The target is a DsrE family protein from Pseudomonadota: MLLITVSRPRSESVLRNLLGACRRKSCDVSVFFTGRGVQLLEDNEVLHALGDIKEAVACADSWKASYQFDCPVTSGSQTDHSRLIGEAQHVVSL

The starting design is an antibody Fv, numbered sequentially along each chain: VH: QVQLVQSGAEVKKPGSSVKVSCKASGYTSSRAFISWVRQAPGQGLEWIGGILVGRDSTNYNAKFQGRVTITVDKSTTTAYMELSSLRSEDTAVYFCAREDFSDGGDLDVVWGQGTTVTVSS VL: DIQMTQSPSSLSASVGDRVTITCKASQSISDSLAWYQQKPGKAPKFLIYAASSRASGVPDRFSGSGSGTDFTLTISSLQPEDFATYFCQQYKFPPLTFGQGTKLEIK

A model of the two together, with the target as the first chain:
């Protein structure tokens, strides 16, 4: 399983490209959004790209710091991030 | 080829609710987004919200926040839009649309036939 | 919310004419712009995506251009079936928003 951790803004294209590559290779992938990385969840094409991955989680505190509406993916915490790191064979940071 | 078939026309009183269905025939990918769009008589198109089929995650236009609920039943490939506390200005044709992106960024959009909702005393 | 402003609101044209419709976004949407055609009593028909890519089955006389905030739909030689209302739509950022429409009428 590949874990992609997104902690910075402006990575929409890179994330979509990575998810596309994983899909073409039938690679299990999960994504964790934290910090300003939650801003990628504003992008409609990112939301579409997340529809068929194993797990997508956003840090609840990071989401609530920026937005008042419901998080479009599973709301979680650093406990979820640590679990996903423990499950991953590879970790990529964006 | 995906086709979207919506439930029939509804006549409602102010203060009531309406639930419109949108059934997909054929395959709908988990990356598809089912949007709901309405059009009042003689007016333009207004996006209400939608649901990402694979995650059941919803996104609503703030104008409708608190009055709309969008769901999907994957076993029947049917999306639903429920709008509560109806007012006369909610009189419109309500459309569903399936929006799907390929890995290459190609967009494909298919529309339902529309459902007329009339709200009158 | 991103506002989409179309020009003109309506126009009259004859079969064979070249028609240009413009759409302006209140902030950059890159090329995440679609065009739709709608006839009375019908659902919108998907014409253009990614500002310039034709949807399947759309005739070559329909073309789109632009990026950022300024976009154009061109019909190079109008046919009788092209008289309809045309809408642009941005799909970069929810809420997804439509232009107010351009009604193309027969002269």
């Amino acid at each position: 399983m590949l874990l992609i951790t997104v902690s910075r803004p402006r990575s929409e294209s890179v994330l979509r490209n990575l998810l596309g590559a994983c899909r073409r290779k039938s690679c299990d992938v999960s994504v964790f959004f934290t910090g300003r990385g939650v801003q990628l969840l504003e992008d409609n094409e990112v939301l579409h790209a997340l529809g068929d991955i194993k797990e997508a989680v956003a840090c609840a505190d990071s989401w609530k710091a920026s937005y008042q509406f419901d998080c479009p993916v599973t709301s979680g915490s650093q406990t979820d991030h640590s679990r996903l790191i423990g499950e991953a064979q590879h970790v990529v940071s964006l | 080829q995906v086709q979207l078939v919506q439930s029939g026309a509804e006549v409602k009183k102010p203060g009531s609710s309406v639930k419109v269905s949108c059934k997909a025939s054929g395959y709908t990918s988990s990356r598809a987004f089912i949007s709901w769009v309405r059009q009042a008589p003689g007016q333009g198109l207004e996006w209400i919200g939608g649901i990402l089929v694979g995650r059941d995650s919803t996104n609503y236009n703030a104008k409708f926040q608190g009055r709309v609920t969008i769901t999907v039943d994957k076993s029947t490939t049917t999306a639903y839009m429920e709008l509560s506390s109806l007012r006369s200005e909610d009189t419109a044709v309500y459309f569903c649309a399936r929006e799907d992106f390929s890995d290459g960024g190609d967009l494909d959009v298919v529309w339902g036939q529309g459902t007329t909702v009339t709200v009158s005393s | 919310d991103i506002q989409m402003t179309q020009s003109p609101s309506s126009l009259s044209a004859s079969v064979g004419d070249r028609v240009t419709i413009t759409c302006k976004a209140s902030q950059s949407i890159s090329d995440s712009l679609a065009w739709y055609q709608q006839k009375p009593g019908k659902a919108p028909k998907f014409l253009i995506y990614a500002a310039s890519s034709r949807a399947s089955g759309v005739p070559d006389r329909f073309s789109g251009s632009g990026s950022g905030t300024d976009f154009t739909l061109t019909i190079s030689s109008l046919q009788p079936e092209d008289f309809a209302t045309y809408f642009c739509q941005q799909y970069k950022f929810p809420p997804l928003t439509f232009g107010q429409g351009t009604k193309l009428e027969i002269k």

Every structure and outcome here comes from computed models of the complex, and none is measured.

What do histidine in place of heavy Arg55 and isoleucine in place of light Phe93 do to affinity? They are predicted to lower it sharply. Heavy Arg55, in CDR-H2, hydrogen bonds to the backbone of target Leu50 and Ile53, while light Phe93, in CDR-L3, rests against target Glu42. The variant cannot be placed reliably on the target, and this step cannot separate the two mutations.

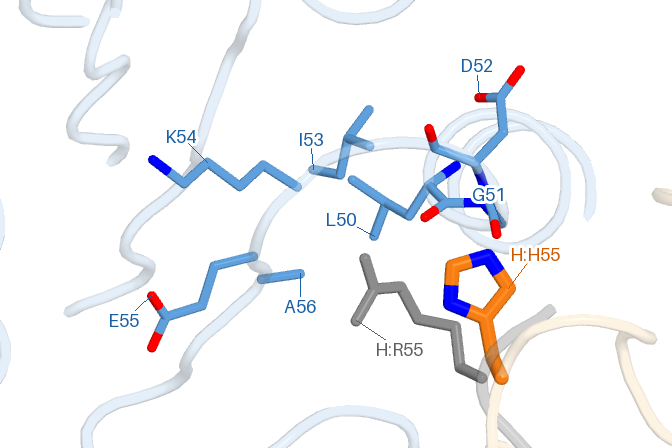
Histidine (orange) in place of heavy Arg55 (gray) is overlaid on the earlier pose, beside target Leu50 through Ala56 (blue). Here and below, any dashes link polar atoms that lie close in one sampled model; only those that persist from model to model count as bonds in the text.

How does tyrosine in place of heavy Arg55 compare with the running best, still the starting design? Its predicted affinity falls far short, and no dependable binding arrangement emerges. Arginine's flexible side chain offers several hydrogen bond donors to backbone carbonyls, which a rigid ring with one hydroxyl probably cannot match.

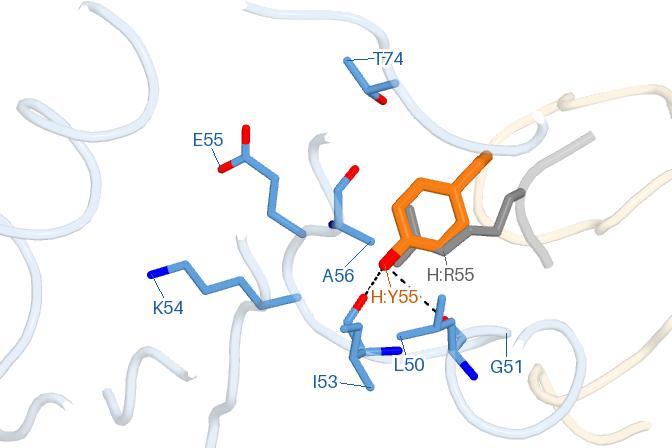
Tyrosine in place of heavy Arg55 is shown with target Leu50, Gly51, Ile53 and Ala56.

Which direction does binding move with histidine in place of heavy Asp103? Steeply downward, in the prediction. This CDR-H3 aspartate forms a salt bridge with target Arg23. The variant's contacts are uncertain, but a mostly neutral histidine would presumably give up that attraction.

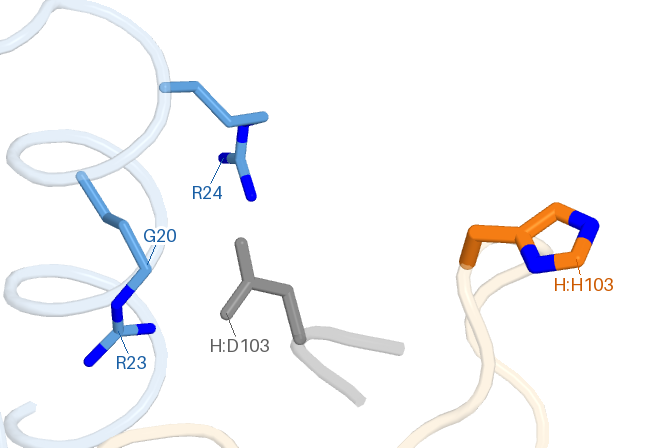
Histidine in place of heavy Asp103 is overlaid on the earlier pose, near target Gly20, Arg23 and Arg24.

In which direction does methionine in place of heavy Leu52 push binding? Nowhere much; predicted binding stays put. The CDR-H2 leucine touches target Gly51, and the longer methionine also reaches target Leu47 and His48. Meanwhile heavy Arg31 loses its backbone hydrogen bond to target His48, so gain and loss may cancel. Leucine stays.

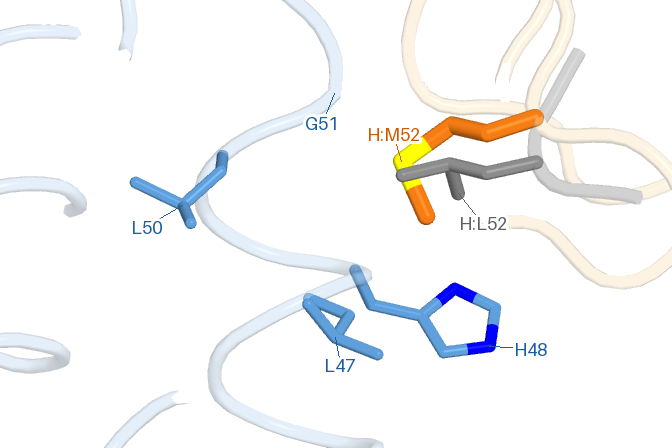
Methionine in place of heavy Leu52 is shown with target Leu47, His48, Leu50 and Gly51.

How does affinity change with asparagine in place of heavy Gly54 and phenylalanine in place of heavy Arg55? Predicted affinity falls. The glycine only grazes target Gly51, while the neighboring arginine hydrogen bonds to the target's backbone. Phenylalanine's side chain cannot make such bonds, and asparagine may restrict the loop, but the model is too uncertain to assign blame.

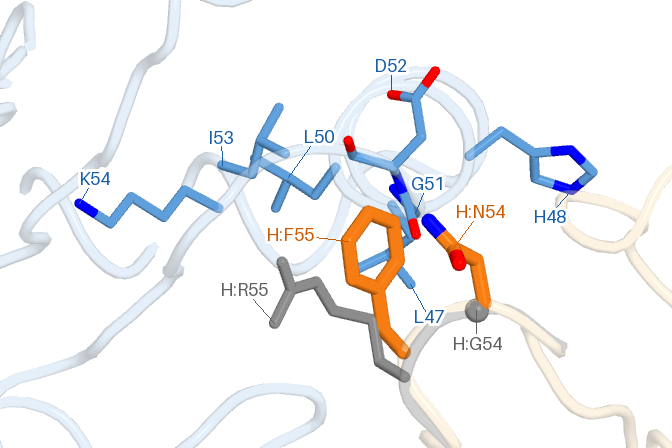
Asparagine in place of heavy Gly54 and phenylalanine in place of heavy Arg55 are overlaid on the earlier pose, near target Leu50, Gly51 and Ile53.

Does the antibody bind better with serine in place of light Tyr91? No, it is predicted to bind far worse, with no trustworthy placement. This CDR-L3 tyrosine hydrogen bonds to target Asn44 through its backbone. Serine has the same backbone, so that contact does not explain the loss; perhaps the ring supports the loop's shape.

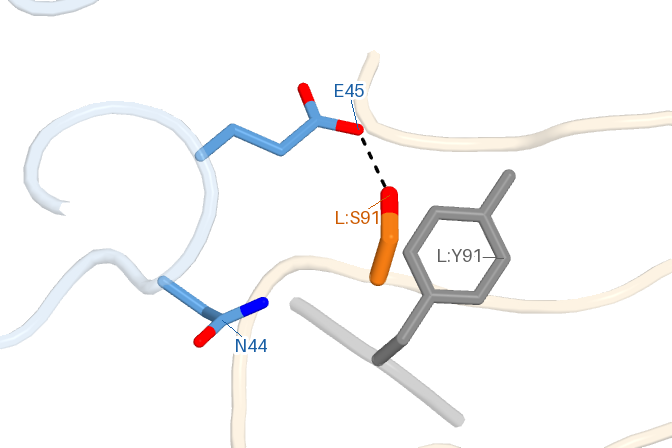
Serine in place of light Tyr91 is shown with target Asn44 and Glu45.

What does tyrosine in place of heavy Phe101 do to affinity? Nothing meaningful; predicted affinity holds steady. Either ring at this CDR-H3 position lies against target Glu45 and His48, and tyrosine adds a hydrogen bond to that glutamate. The bond may only repay the cost of taking polar groups away from water. Phenylalanine stays.

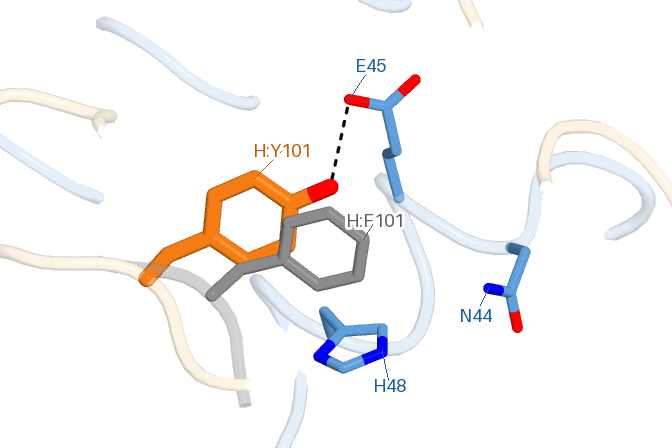
Tyrosine in place of heavy Phe101 is shown with target Asn44, Glu45 and His48.

How does a variant with glutamate in place of heavy Arg31 and threonine in place of heavy Phe33 compare with the running best? It falls short in predicted affinity. In CDR-H1, the arginine forms a salt bridge with target Asp52, and the phenylalanine leans on target His48. Glutamate could repel that aspartate and threonine could leave a gap, but the new contacts are unresolved and neither mutation is tested alone.

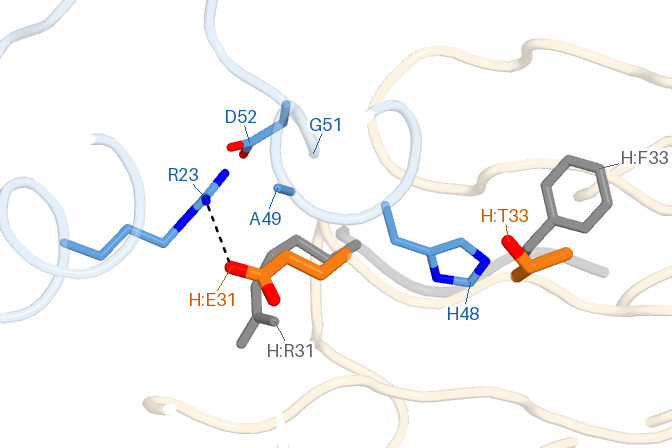
Glutamate in place of heavy Arg31 and threonine in place of heavy Phe33 are shown with target Arg23, His48 and Asp52.

Which way does binding move with tyrosine in place of light Ser32? Predicted binding drops a long way. The small CDR-L1 serine hydrogen bonds to target Glu45, whereas the variant finds no convincing fit. Tyrosine also carries a hydroxyl, but on a large ring that may crowd this spot.

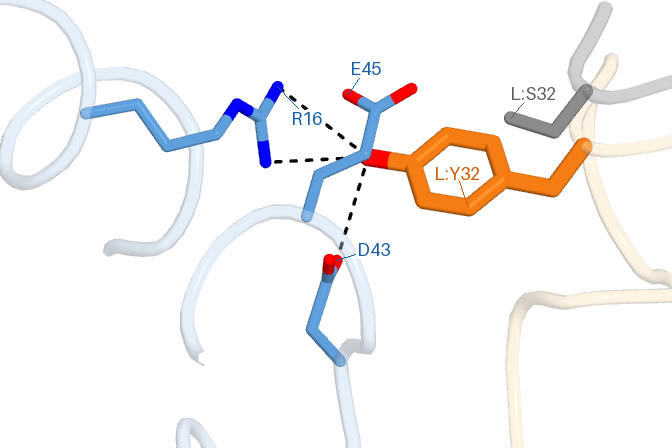
Tyrosine in place of light Ser32 is shown with target Arg16, Asp43 and Glu45.

In which direction does methionine in place of light Lys92 push binding? Strongly downward, as modelled. This CDR-L3 lysine forms a salt bridge with target Asp43 and pairs backbone to backbone with target Asn44. The variant's position is unclear, but methionine is similar in length and uncharged, which suggests that the charge matters.

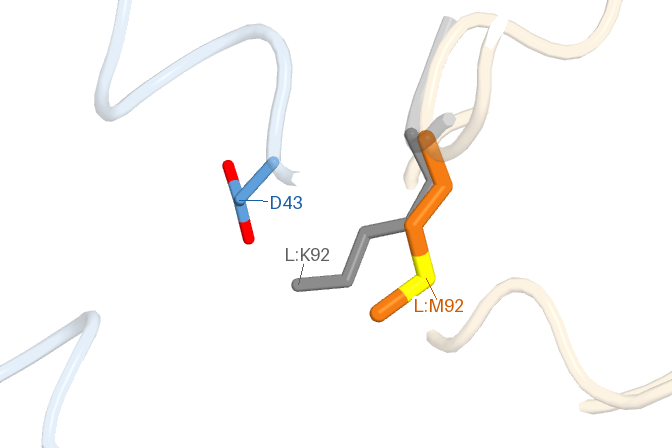
Methionine in place of light Lys92 is overlaid on the earlier pose, beside target Asp43.

What change in affinity follows from histidine in place of light Pro95? Predicted affinity rises greatly, and this variant becomes the running best. Neither residue has a lasting contact with the target. However, light Pro94 now meets target Glu42 and Leu47, and heavy Phe33 also reaches that leucine, so replacing the proline may let CDR-L3 settle differently. Light Ser32 loses its hydrogen bond to target Glu45, suggesting that this bond is dispensable.

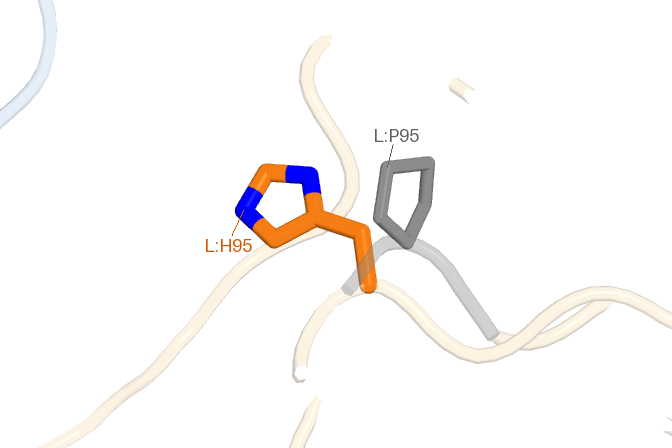
Histidine in place of light Pro95 is shown with no target residue near enough to draw.

Does this running best bind better with threonine in place of heavy Ser30? No, it is predicted to bind worse. Both residues sit against target Asp52 from CDR-H1, so the contacts do not explain the cost of the added methyl group.

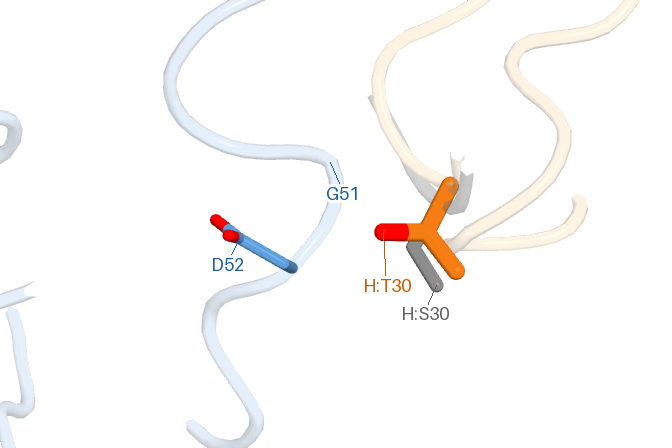
Threonine in place of heavy Ser30 is shown with target Gly51 and Asp52.

What does tyrosine in place of heavy Arg31 do to affinity? It lowers the predicted affinity. Tyrosine keeps the backbone hydrogen bond to target His48 and removes a positive charge close to target Arg23, but gives up the salt bridge with target Asp52. Among other shifts, heavy Asp103 loses its bridge to target Arg23. Arginine's charge pairing seems to be worth the nearby repulsion.

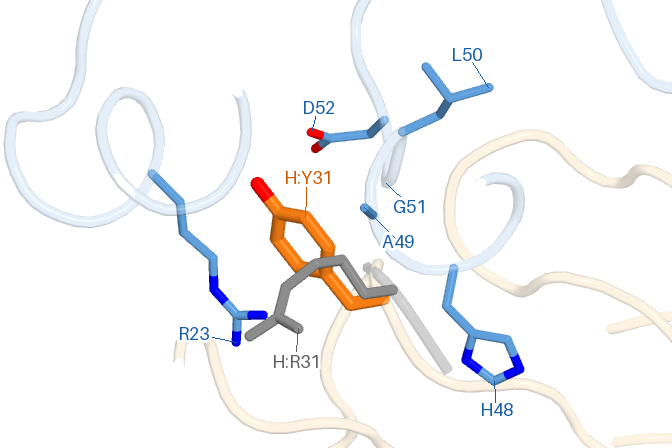
Tyrosine in place of heavy Arg31 is shown with target Arg23, His48, Ala49 and Asp52.

With light His95 now present, how does tyrosine in place of heavy Arg55 compare with the running best? It again falls far short in predicted affinity. Tyrosine hydrogen bonds to the backbone of target Ala56, but loses arginine's bond to target Ile53 and its contact with target Leu50. Heavy Phe33 also parts from target Leu47. The new bond apparently cannot make up for these losses.

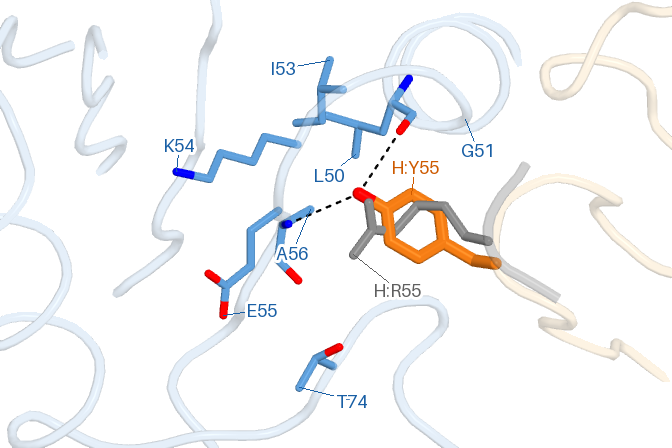
Tyrosine in place of heavy Arg55 is shown with target Leu50, Ile53, Ala56 and Thr74.

Which direction does binding move with valine in place of heavy Arg55? Far downward, by the prediction. Of arginine's contacts, valine keeps only target Gly51, and heavy Arg31 loses its backbone hydrogen bond to target His48. Since both small and aromatic replacements fare poorly, the position probably needs arginine's combination of reach and hydrogen bond donors.

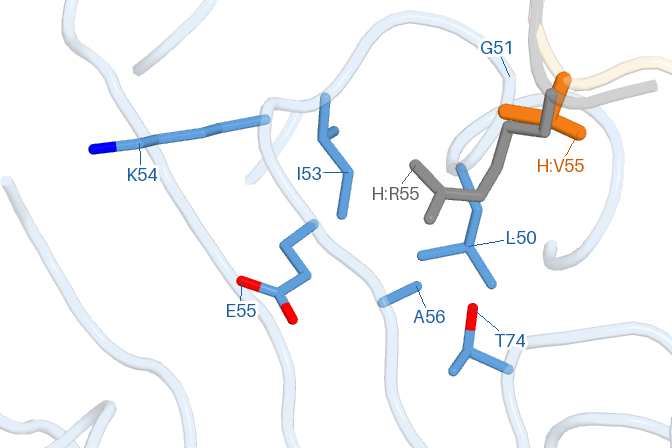
Valine in place of heavy Arg55 is shown with target Leu50, Gly51, Ile53 and Ala56.

In which direction do isoleucine in place of heavy Phe33 and isoleucine in place of light Pro94 push binding? Upward in the prediction, and both are kept. Heavy Ile33 preserves the contacts with target Leu47 and His48. Light Ile94 retains proline's contacts, reaches target Phe69 and adds a backbone hydrogen bond with the backbone of target Glu42, plausibly using the amide hydrogen that proline lacks. Heavy Leu52 also gains target Leu47, and light His95 meets target Phe69. Neither mutation is tried alone, so the credit belongs to the pair.

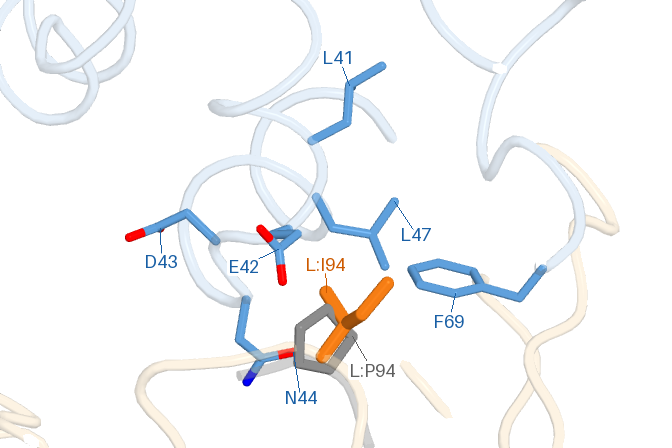
Isoleucine in place of light Pro94 is shown with target Glu42, Asn44, Leu47 and Phe69.

The best design overall carries heavy Ile33, light Ile94 and light His95, and is predicted to bind far better than the start: VH: QVQLVQSGAEVKKPGSSVKVSCKASGYTSSRAIISWVRQAPGQGLEWIGGILVGRDSTNYNAKFQGRVTITVDKSTTTAYMELSSLRSEDTAVYFCAREDFSDGGDLDVVWGQGTTVTVSS VL: DIQMTQSPSSLSASVGDRVTITCKASQSISDSLAWYQQKPGKAPKFLIYAASSRASGVPDRFSGSGSGTDFTLTISSLQPEDFATYFCQQYKFIHLTFGQGTKLEIK

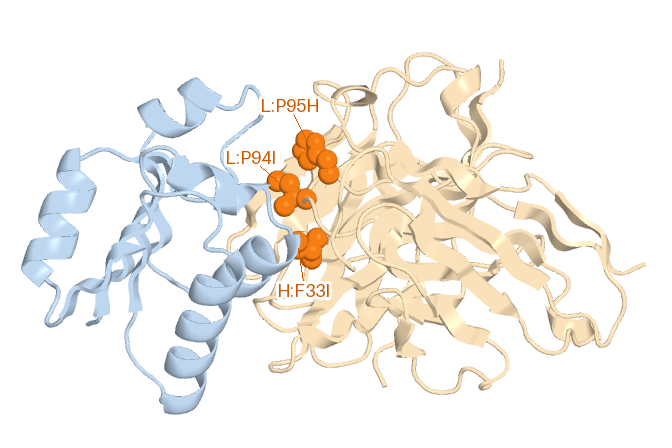
The whole final complex is shown with the target in pale blue, the binder in pale orange and the side chains that differ from the start as orange spheres.

On the heavy chain, the predictions favor Arg55 to hydrogen bond with the target's backbone around Ile53, and Arg31 to pair with target Asp52. They prefer aspartate to histidine at heavy 103, although its salt bridge is not among the final contacts. Heavy 52 accepts leucine or methionine, and heavy 101 phenylalanine or tyrosine, with no clear benefit from the extra contacts.

On the light chain, they favor a positive Lys92 facing target Asp43, an aromatic Tyr91, and histidine over proline at 95. Isoleucines at light 94 and heavy 33, taken together, suit the hydrophobic surface formed by target Leu47 and Phe69. The predictions argue against replacing heavy Arg55, removing the charges that form salt bridges, shrinking light Tyr91, or adding bulk at light Ser32 or heavy Ser30.